# Designing a minibinder against a bacterial short-chain dehydrogenase

The target is a short-chain dehydrogenase from bacteria, and the binder is a 68-residue minibinder. Every structure and every verdict on binding below comes from computer prediction, not from a laboratory measurement.

Target sequence: MKSFSALFSLENRSALVTGGASGIGFAIAQRLAEQGARVCLVDRSPTVRDAAARLGDGHIGIEADVTDETAVTRACQAAIEHAGKIDILVNNAGIALIAPAAELTTQAWDTTLSINLRAPFLFARALGPHMCSNGFGRIVNLASQAALVALEGHIAYTASKAGILGLTKVLAFEWGPHGVTTNAVSPTVVETELGKQVWAGPVGDAFRAQVPTGRFAQPDEIACAVTYLVSEAAAMVNGENLVVDGGYTIR

Starting binder sequence: MKFFISYNFEEPYVFDADKDSTEEQDFVDIAAGDKAKAYYDKEKGIYVLVVRIKQSNGNEYDVKVVRR

Backbone model:
């Protein structure tokens, strides 16, 4: 029987995290690296290499636009060449462009789906067969509470995040026989240090009051959920949507 | 009129435009080398947010979000 700490260890694992230069993506990368994983960050931001350096030795950053199919393929190849393999894929990159349904432009719709839904498919297609041939893999897709409940003005965002739940189920079904699990994490509002100012005041207070825990999530709380889902301890969790929302969506 | 753009679950950038705002204003830098601005289009009677997306190869394209 493995020790509890050994079940959660990511020693000798390697991970690719999209949107990893900042925010939740970086918080996820920090926890994976802390548990022993070699981490490859993928981000459009030119700061992605500096972010990787902040994780310590042995991690890399790749500047890539996740909507560019050729860039995705090259990023995945570079990550495999650097780490020898990729065991863990975290699809975190995303955008929210908010407008009433009747006023959302097709450009905003297409951009949202391209980043939030098409890119996770491209990365999964690029890395999933590799994981299957190795007999081990963990894919975690960031969805949202907006995949489960309506939020005013979020039609493209919700469509993309609900689509992530469907994509997650199919990947889980097809690749589960090969030791590859696929799951989603659905956060509520995640509050960064800078974001605390945005949500200060009566509007933020009213929103927090609707959350049974009485507060928004912290990036590290999402990172912990992802870290569990990619561990050996989570081997029977497959096709699941882990909701990390303080109870917001069960009301 | 307020517009919100967020990336990767980060706090949103907020763009506030009123009926005196014009398209001629400068773009404001946001995440990942992208830029945005918000204005009122008097001819169409709509508020517009323009998000200029910068691709890793240096090419740019504009995405518009409109509100009445």
């Amino acid at each position: 029987m493995k020790s509890f700490s050994a079940l959660f260890s990511l020693e000798n694992r390697s991970a690719l995290v999209t949107g990893g230069a900042s925010g939740i993506g970086f918080a996820i990368a920090q926890r994976l690296a802390e548990q022993g994983a070699r981490v490859c960050l993928v981000d459009r931001s030119p700061t992605v290499r500096d972010a990787a350096a902040r994780l310590g030795d042995g991690h890399i950053g790749i500047e890539a636009d996740v909507t560019d199919e050729t860039a995705v393929t090259r990023a995945c190849q570079a990550a495999i060449e650097h780490a020898g393999k990729i065991d863990i894929l975290v699809n975190n990159a995303g955008i929210a462009l908010i407008a009433p349904a009747a006023e959302l432009t097709t450009q905003a719709w297409d951009t949202t789906l391209s980043i939030n839904l098409r890119a996770p498919f491209l990365f999964a297609r690029a890395l999933g067969p590799h994981m299957c041939s190795n007999g081990f893999g963990r894919i975690v897709n960031l969805a949202s509470q907006a995949a489960l409940v309506a939020l005013e003005g979020h039609i493209a965002y919700t469509a993309s995040k609900a689509g992530i739940l469907g994509l997650t189920k199919v990947l889980a079904f097809e690749w589960g026989p090969h030791g590859v699990t696929t799951n989603a994490v659905s956060p509520t509002v995640v509050e960064t240090e800078l974001g605390k100012q945005v949500w200060a005041g009566p509007v933020g207070d009213a929103f927090r009051a609707q959350v049974p825990t009485g507060r928004f999530a912290q990036p590290d709380e999402i990172a912990c959920a992802v870290t569990y889902l990619v561990s050996e301890a989570a081997a029977m969790v497959n096709g699941e949507n882990l909701v990390v929302d303080g109870g917001y969506t069960i009301r | 009129m307020k517009f919100f753009i967020s990336y990767n679950f980060e706090e949103p950038y907020v763009f506030d435009a009123d009926k005196d705002s014009t398209e001629e204003q400068d773009f404001v830098d946001i995440a990942a080398g992208d830029k945005a601005k918000a204005y009122y289009d008097k001819e169409k009677g709509i508020y517009v947010l323009v998000v200029r997306i910068k691709q890793s190869n240096g090419n740019e394209y504009d995405v518009k979000v409109v509100r009445r």

## 1. I5L

The first mutant changes I5, in the binder's first strand, to leucine. The starting design has no confidently modelled pose, so what I5 touches on the target can't be said.

The modelled interface stays about as it was, and the starting design remains the parent sequence. L5 has no trustworthy contacts either. The swap is mild, one nonpolar side chain for another of equal size, which may be why so little changes.

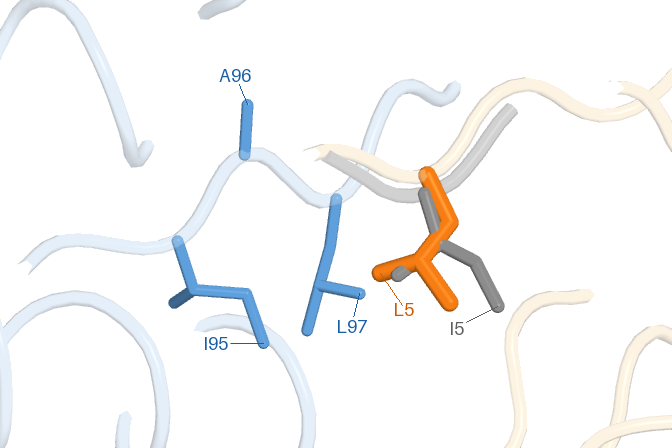
Close-up of I5L, with the old side chain in gray, the new one in orange and the target's I95, A96 and L97 in blue. Each close-up shows one of several predicted models, with close polar atoms joined by dashes; the text counts only contacts that most of the models share.

## 2. E11R and Q55K

This mutant carries two mutations. E11, in a loop, becomes arginine, reversing its charge, and Q55, in strand 5, becomes lysine, gaining one. Neither old residue has a dependable contact.

Again there is no real change, and the parent sequence stands. With no confident pose before or after, the contacts can't say why two added positive charges make no difference.

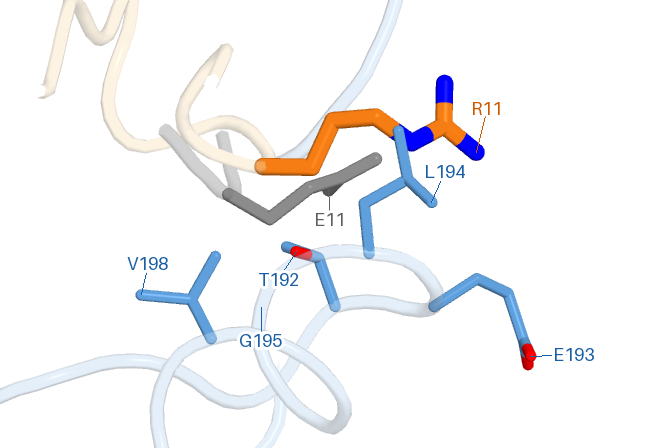
Close-up of E11R, with the target's T192, E193, L194, G195 and V198.

## 3. N8I and R67K

N8 sits in a loop and R67 in strand 6. The mutations replace a polar side chain with a nonpolar one at position 8, and keep the positive charge at position 67. The parent's contacts at both are still unknown.

The modelled interface deteriorates, so neither mutation is kept. The gentler change is R67K, which makes the loss of N8's polar group the likelier problem, but the pair is untested apart.

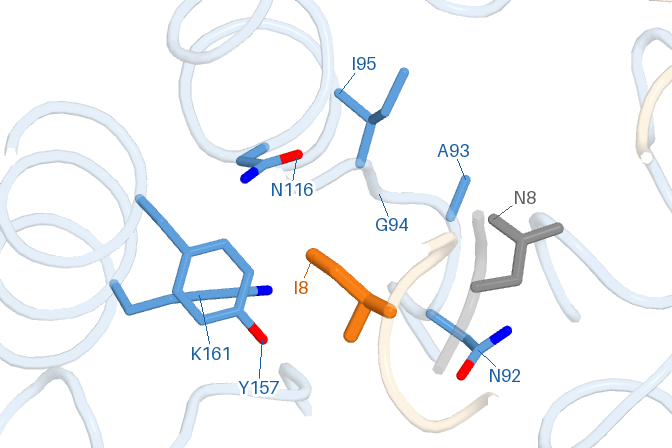
Close-up of N8I, with the target's N92, A93, G94, I95, N116, Y157 and K161.

## 4. N8E and V63L

Here N8 becomes glutamate, which is polar but negatively charged, while V63 in strand 6 becomes the slightly larger leucine. Neither position has a reliable contact in the parent sequence.

This mutant is also worse than its parent, and is dropped. Without a confident pose, the contacts can't show which mutation is to blame.

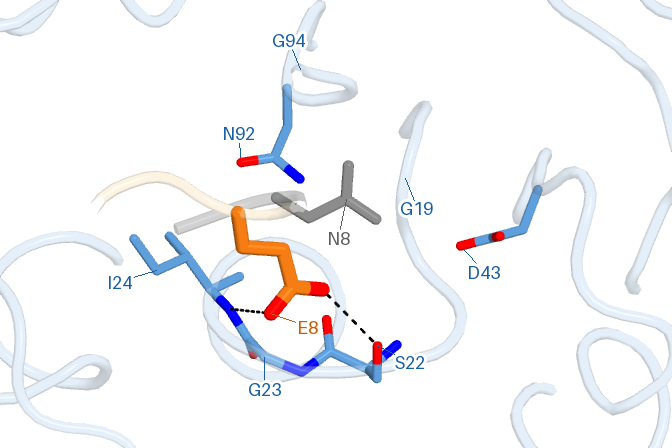
Close-up of N8E, with the target's G19, S22, G23, I24, D43, N92 and G94.

## 5. N8I and A32D

Isoleucine returns at position 8, this time with A32D, which puts a negative charge into another loop. What N8 and A32 touch remains unresolved.

The prediction deteriorates once more, and the parent sequence is unchanged. N8I has now appeared with two different partners and done poorly with both. That is suggestive, though it has never been tried alone.

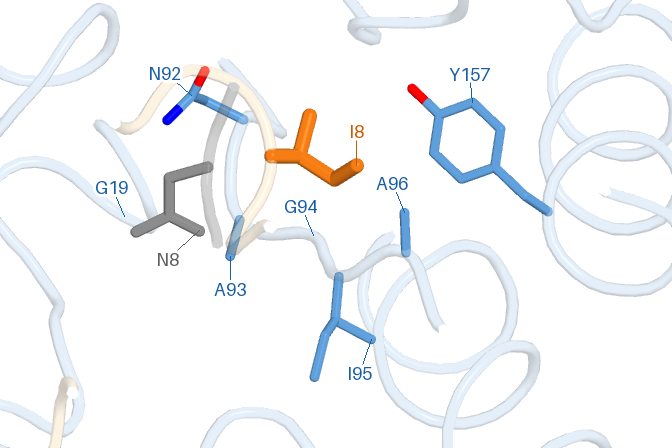
Close-up of N8I, with the target's G19, N92, A93, G94, I95, A96 and Y157.

## 6. Y7W and D34Y

Y7, in strand 1, becomes a larger aromatic residue, and D34, in strand 4, trades its negative charge for an aromatic ring. No confident contact is known for either.

The result is level with the parent sequence, which is kept. Y7W at least preserves aromatic character, but no contacts are available to explain the outcome.

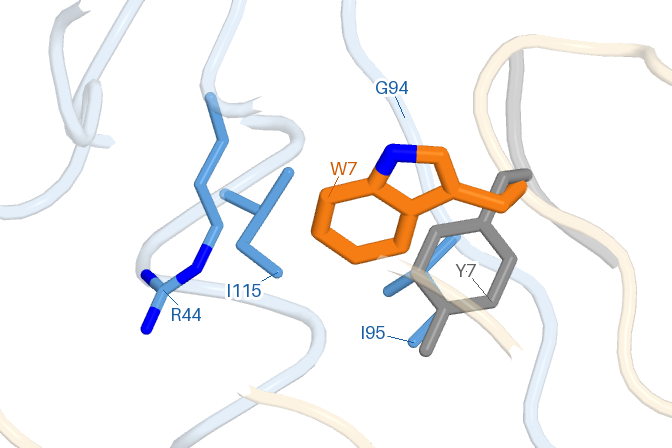
Close-up of Y7W, with the target's R44, G94, I95 and I115.

## 7. E11L and Q55K

Position 11 is tried again, now as leucine, beside the same Q55K as in the second mutant. The loop residue E11 and the strand residue Q55 still have no dependable contacts.

The modelled interface improves greatly, a confident pose appears, and this mutant becomes the parent sequence. L11 packs against the target's V189, E191, G195, W199 and F216, and its backbone hydrogen-bonds with that of V190. K55 forms a salt bridge with the target's D65. Since Q55K with arginine at 11 changed nothing, leucine looks decisive, probably because a nonpolar side chain suits V189, W199 and F216.

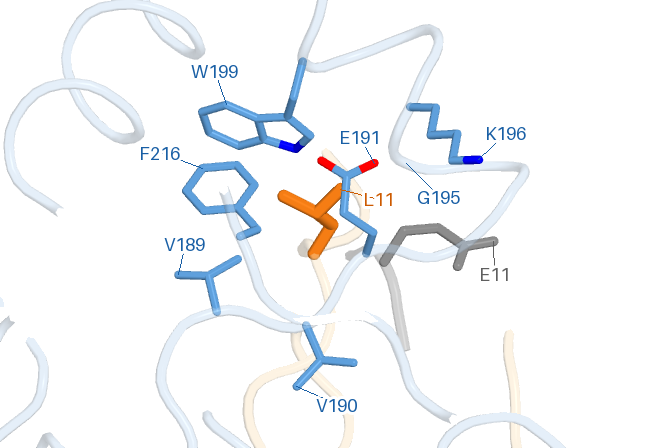
Close-up of E11L, with the target's V189, V190, E191, G195, K196, W199 and F216.

## 8. N8E and L11D

Both mutations fall in the same binder loop. N8's side chain hydrogen-bonds to the target's N92 and K161, and its backbone pairs with that of G94. L11 fills the nonpolar site just described.

The prediction falls far below the parent sequence, which stays. E8 gains a salt bridge with K161 and a hydrogen bond to Y157, yet D11 loses V189, W199 and F216 in exchange for hydrogen bonds to T192 and G195. The binder's F4 also lets go of I98 and W199. A charged side chain probably fits poorly where leucine was, though the two mutations aren't separated.

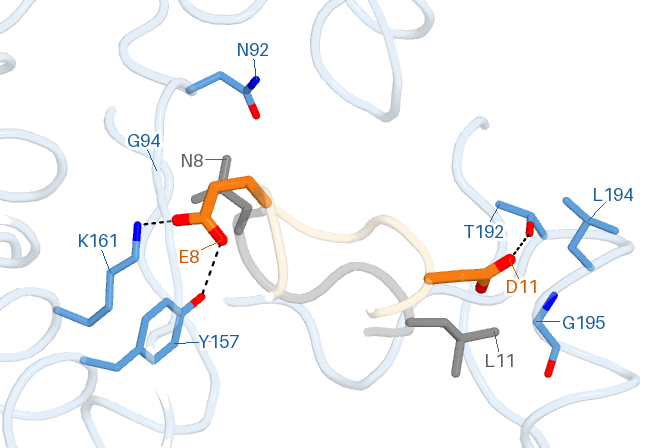
Close-up of N8E and L11D, with the target's N92, G94, Y157, K161, T192, L194 and G195.

## 9. G33S

This single mutation gives a side chain to G33, a loop glycine that only grazes the target's S45 and P46.

The modelled interface deteriorates severely and the confident pose is lost, so glycine is kept. Such slight contacts don't account for so large a drop. One possibility is that the loop has no room for even a small side chain.

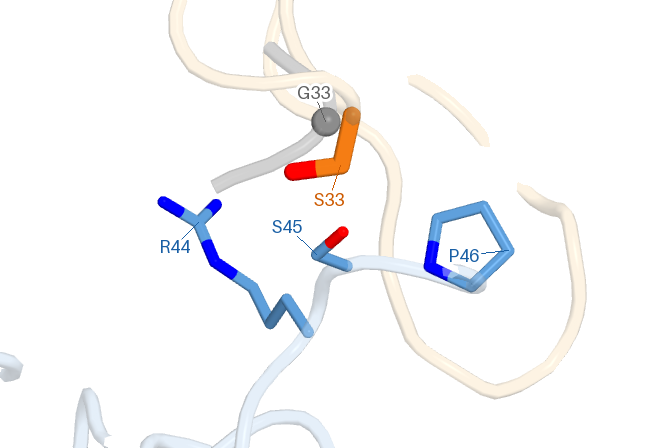
Close-up of G33S, with the target's R44, S45 and P46.

## 10. F9M and K64N

F9, in the loop, packs on the target's Q145, L151, Y157, T188 and V189, and its backbone hydrogen-bonds to Y157 and V190. K64, in strand 6, reaches T105 and Q107 through its backbone alone.

This mutant improves on its parent and replaces it. M9 gives up L151 and the bond to Y157 but adds packing on S144 and P187, and keeps V190. N64 keeps both backbone bonds. Methionine is also nonpolar, which may be why it can hold much of the same surface, but the gain belongs to the pair.

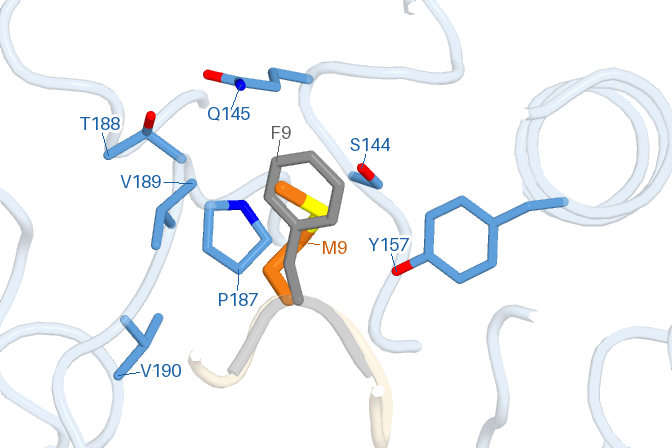
Close-up of F9M, with the target's S144, Q145, Y157, P187, T188, V189 and V190.

## 11. Y61E

Y61 lies in strand 6, at the margin of the interface, with only a slight contact to the target's T111. The mutation swaps its aromatic ring for a negative charge.

The modelled interface improves, and E61 joins the parent sequence. The new residue touches only Q107, and lightly. Elsewhere, the binder's S56 picks up a hydrogen bond to D68. These are small shifts, and they don't clearly explain the gain.

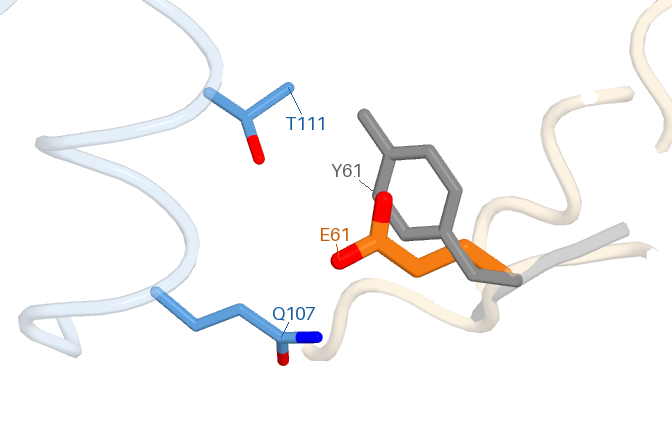
Close-up of Y61E, with the target's Q107 and T111.

## 12. N8P and L11D

Aspartate returns at position 11, now with proline at position 8. In the parent sequence N8 hydrogen-bonds to the target's N92, G94 and K161, while L11 still packs on V189, E191, G195, W199 and F216.

The outcome is far worse, and both mutations are dropped. P8 packs on N92, A93 and G94 but makes none of N8's hydrogen bonds. D11 again bonds to T192 and G195 and loses the nonpolar contacts, and F4 again loses I98 and W199. Trading nonpolar packing for a charge is a likely part of the cost, although proline may share it.

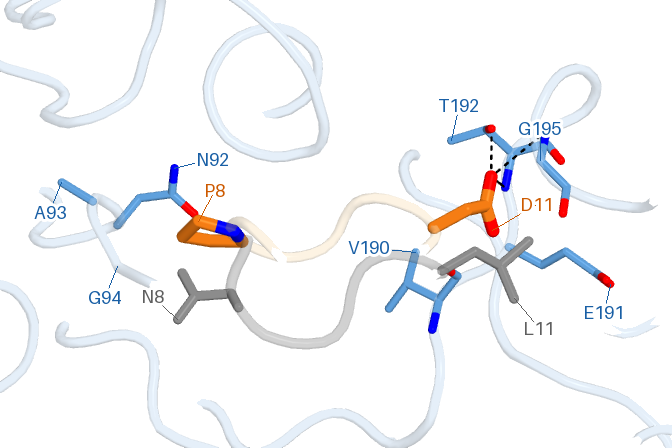
Close-up of N8P and L11D, with the target's N92, A93, G94, V190, E191, T192 and G195.

## 13. F4I

F4, in strand 1, packs on the target's I98 and W199. The mutation keeps the position nonpolar but removes the ring.

The prediction deteriorates, so phenylalanine stays. I4 still meets I98 but no longer W199, probably because isoleucine is smaller and lacks an aromatic face. No other mutation is present to confuse the reading.

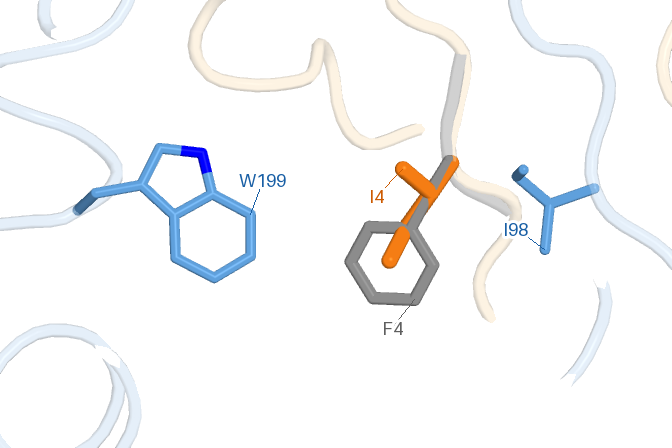
Close-up of F4I, with the target's I98 and W199.

## 14. E10W and V66R

E10, in the loop, packs on the target's G23, I24 and T192, and its side chain hydrogen-bonds to the backbone of I24. V66, in strand 6, packs on T105. The mutations bring a large aromatic ring and a positive charge.

This mutant ranks below the parent sequence, which is retained. W10 adds V190 but loses the hydrogen bond, and R66 only skims E103 and T105. Contacts from the binder's P12 and V14 to W199 vanish too. Tryptophan's bulk may disturb the loop, but either mutation could be responsible.

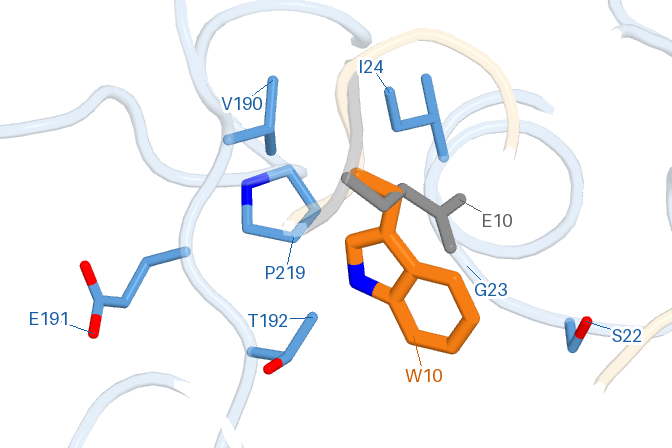
Close-up of E10W, with the target's S22, G23, I24, V190, E191, T192 and P219.

## 15. S56L and R67P

S56, in a loop, hydrogen-bonds to the target's D68. R67, in strand 6, forms a salt bridge with E103 and packs on A99 and P100. Both mutations bring in nonpolar residues.

The modelled interface deteriorates, and neither mutation is carried forward. L56 turns to E63 and A64, while P67 packs on E103 and T105. Uncharged proline cannot keep the salt bridge, a plausible cost, but the loss can't be divided between the two.

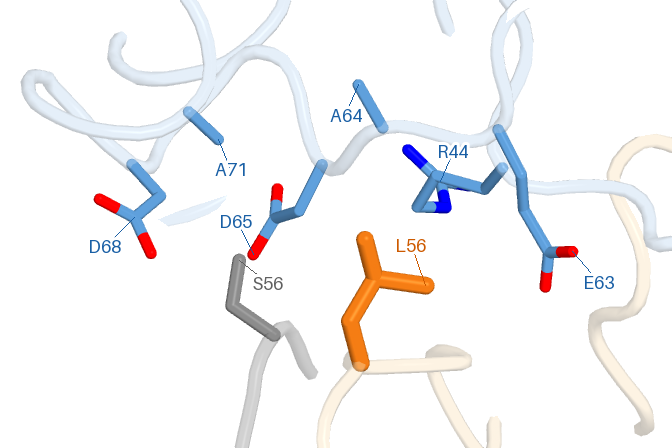
Close-up of S56L, with the target's R44, E63, A64, D65, D68 and A71.

## 16. I5N and A32L

I5 packs on the target's I95 and L97. A32, in a loop, packs on R44 and pairs backbone to backbone with S45. One mutation makes a nonpolar position polar, and the other enlarges a small side chain.

The prediction collapses, with no confident pose left, and the parent sequence holds. Polar asparagine probably suits I95 and L97 badly, but the larger leucine may contribute as well.

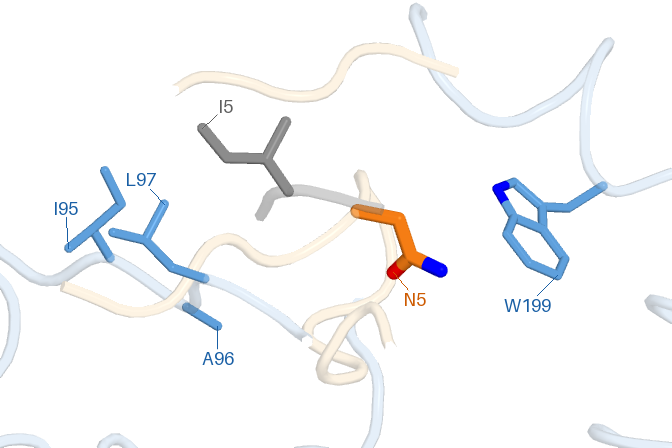
Close-up of I5N, the variant laid onto the earlier design's pose, with the target's I95, A96, L97 and W199.

## The final design

The overall best is the eleventh mutant, which carries E11L, Q55K, F9M, K64N and Y61E. Its modelled interface is confident and far better than that of the start.

Final binder sequence: MKFFISYNMELPYVFDADKDSTEEQDFVDIAAGDKAKAYYDKEKGIYVLVVRIKKSNGNEEDVNVVRR

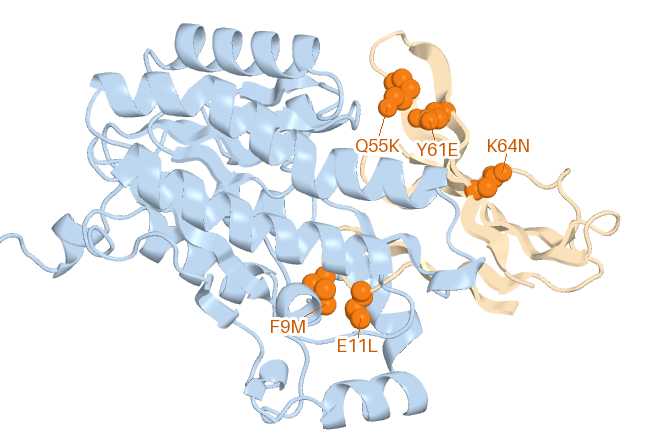
The whole final complex, with the target in pale blue, the binder in pale orange and the side chains that differ from the start as orange spheres.

## What this target wants from a binder

The predictions favor a nonpolar core. Position 11 matters most clearly: leucine suits the target's V189, W199 and F216, while arginine brings no gain and aspartate appears only in mutants that fare far worse. Position 4 favors an aromatic ring that reaches both I98 and W199. Position 5 favors a nonpolar side chain against I95 and L97, and position 9 accepts phenylalanine or methionine, with methionine ahead only in company with K64N.

Around that core, polar residues need specific partners. N8 bonds to N92, G94 and K161, and every mutant that replaces it, with isoleucine, glutamate or proline, does worse, though always alongside a second mutation. The modelled charge pairs are worth keeping in view: K55 with D65, K54 with E63, D34 with R44 and R67 with E103. Their individual worth is unproven, and losing D34 together with Y7 cost nothing in the starting design.

The predictions advise against putting a charge at position 11, trimming the ring at position 4 or adding a side chain at G33. They are more tentative about E10, S56 and A32, whose replacements failed only in pairs. At the margin, position 61 favors glutamate over tyrosine, for reasons the contacts leave open.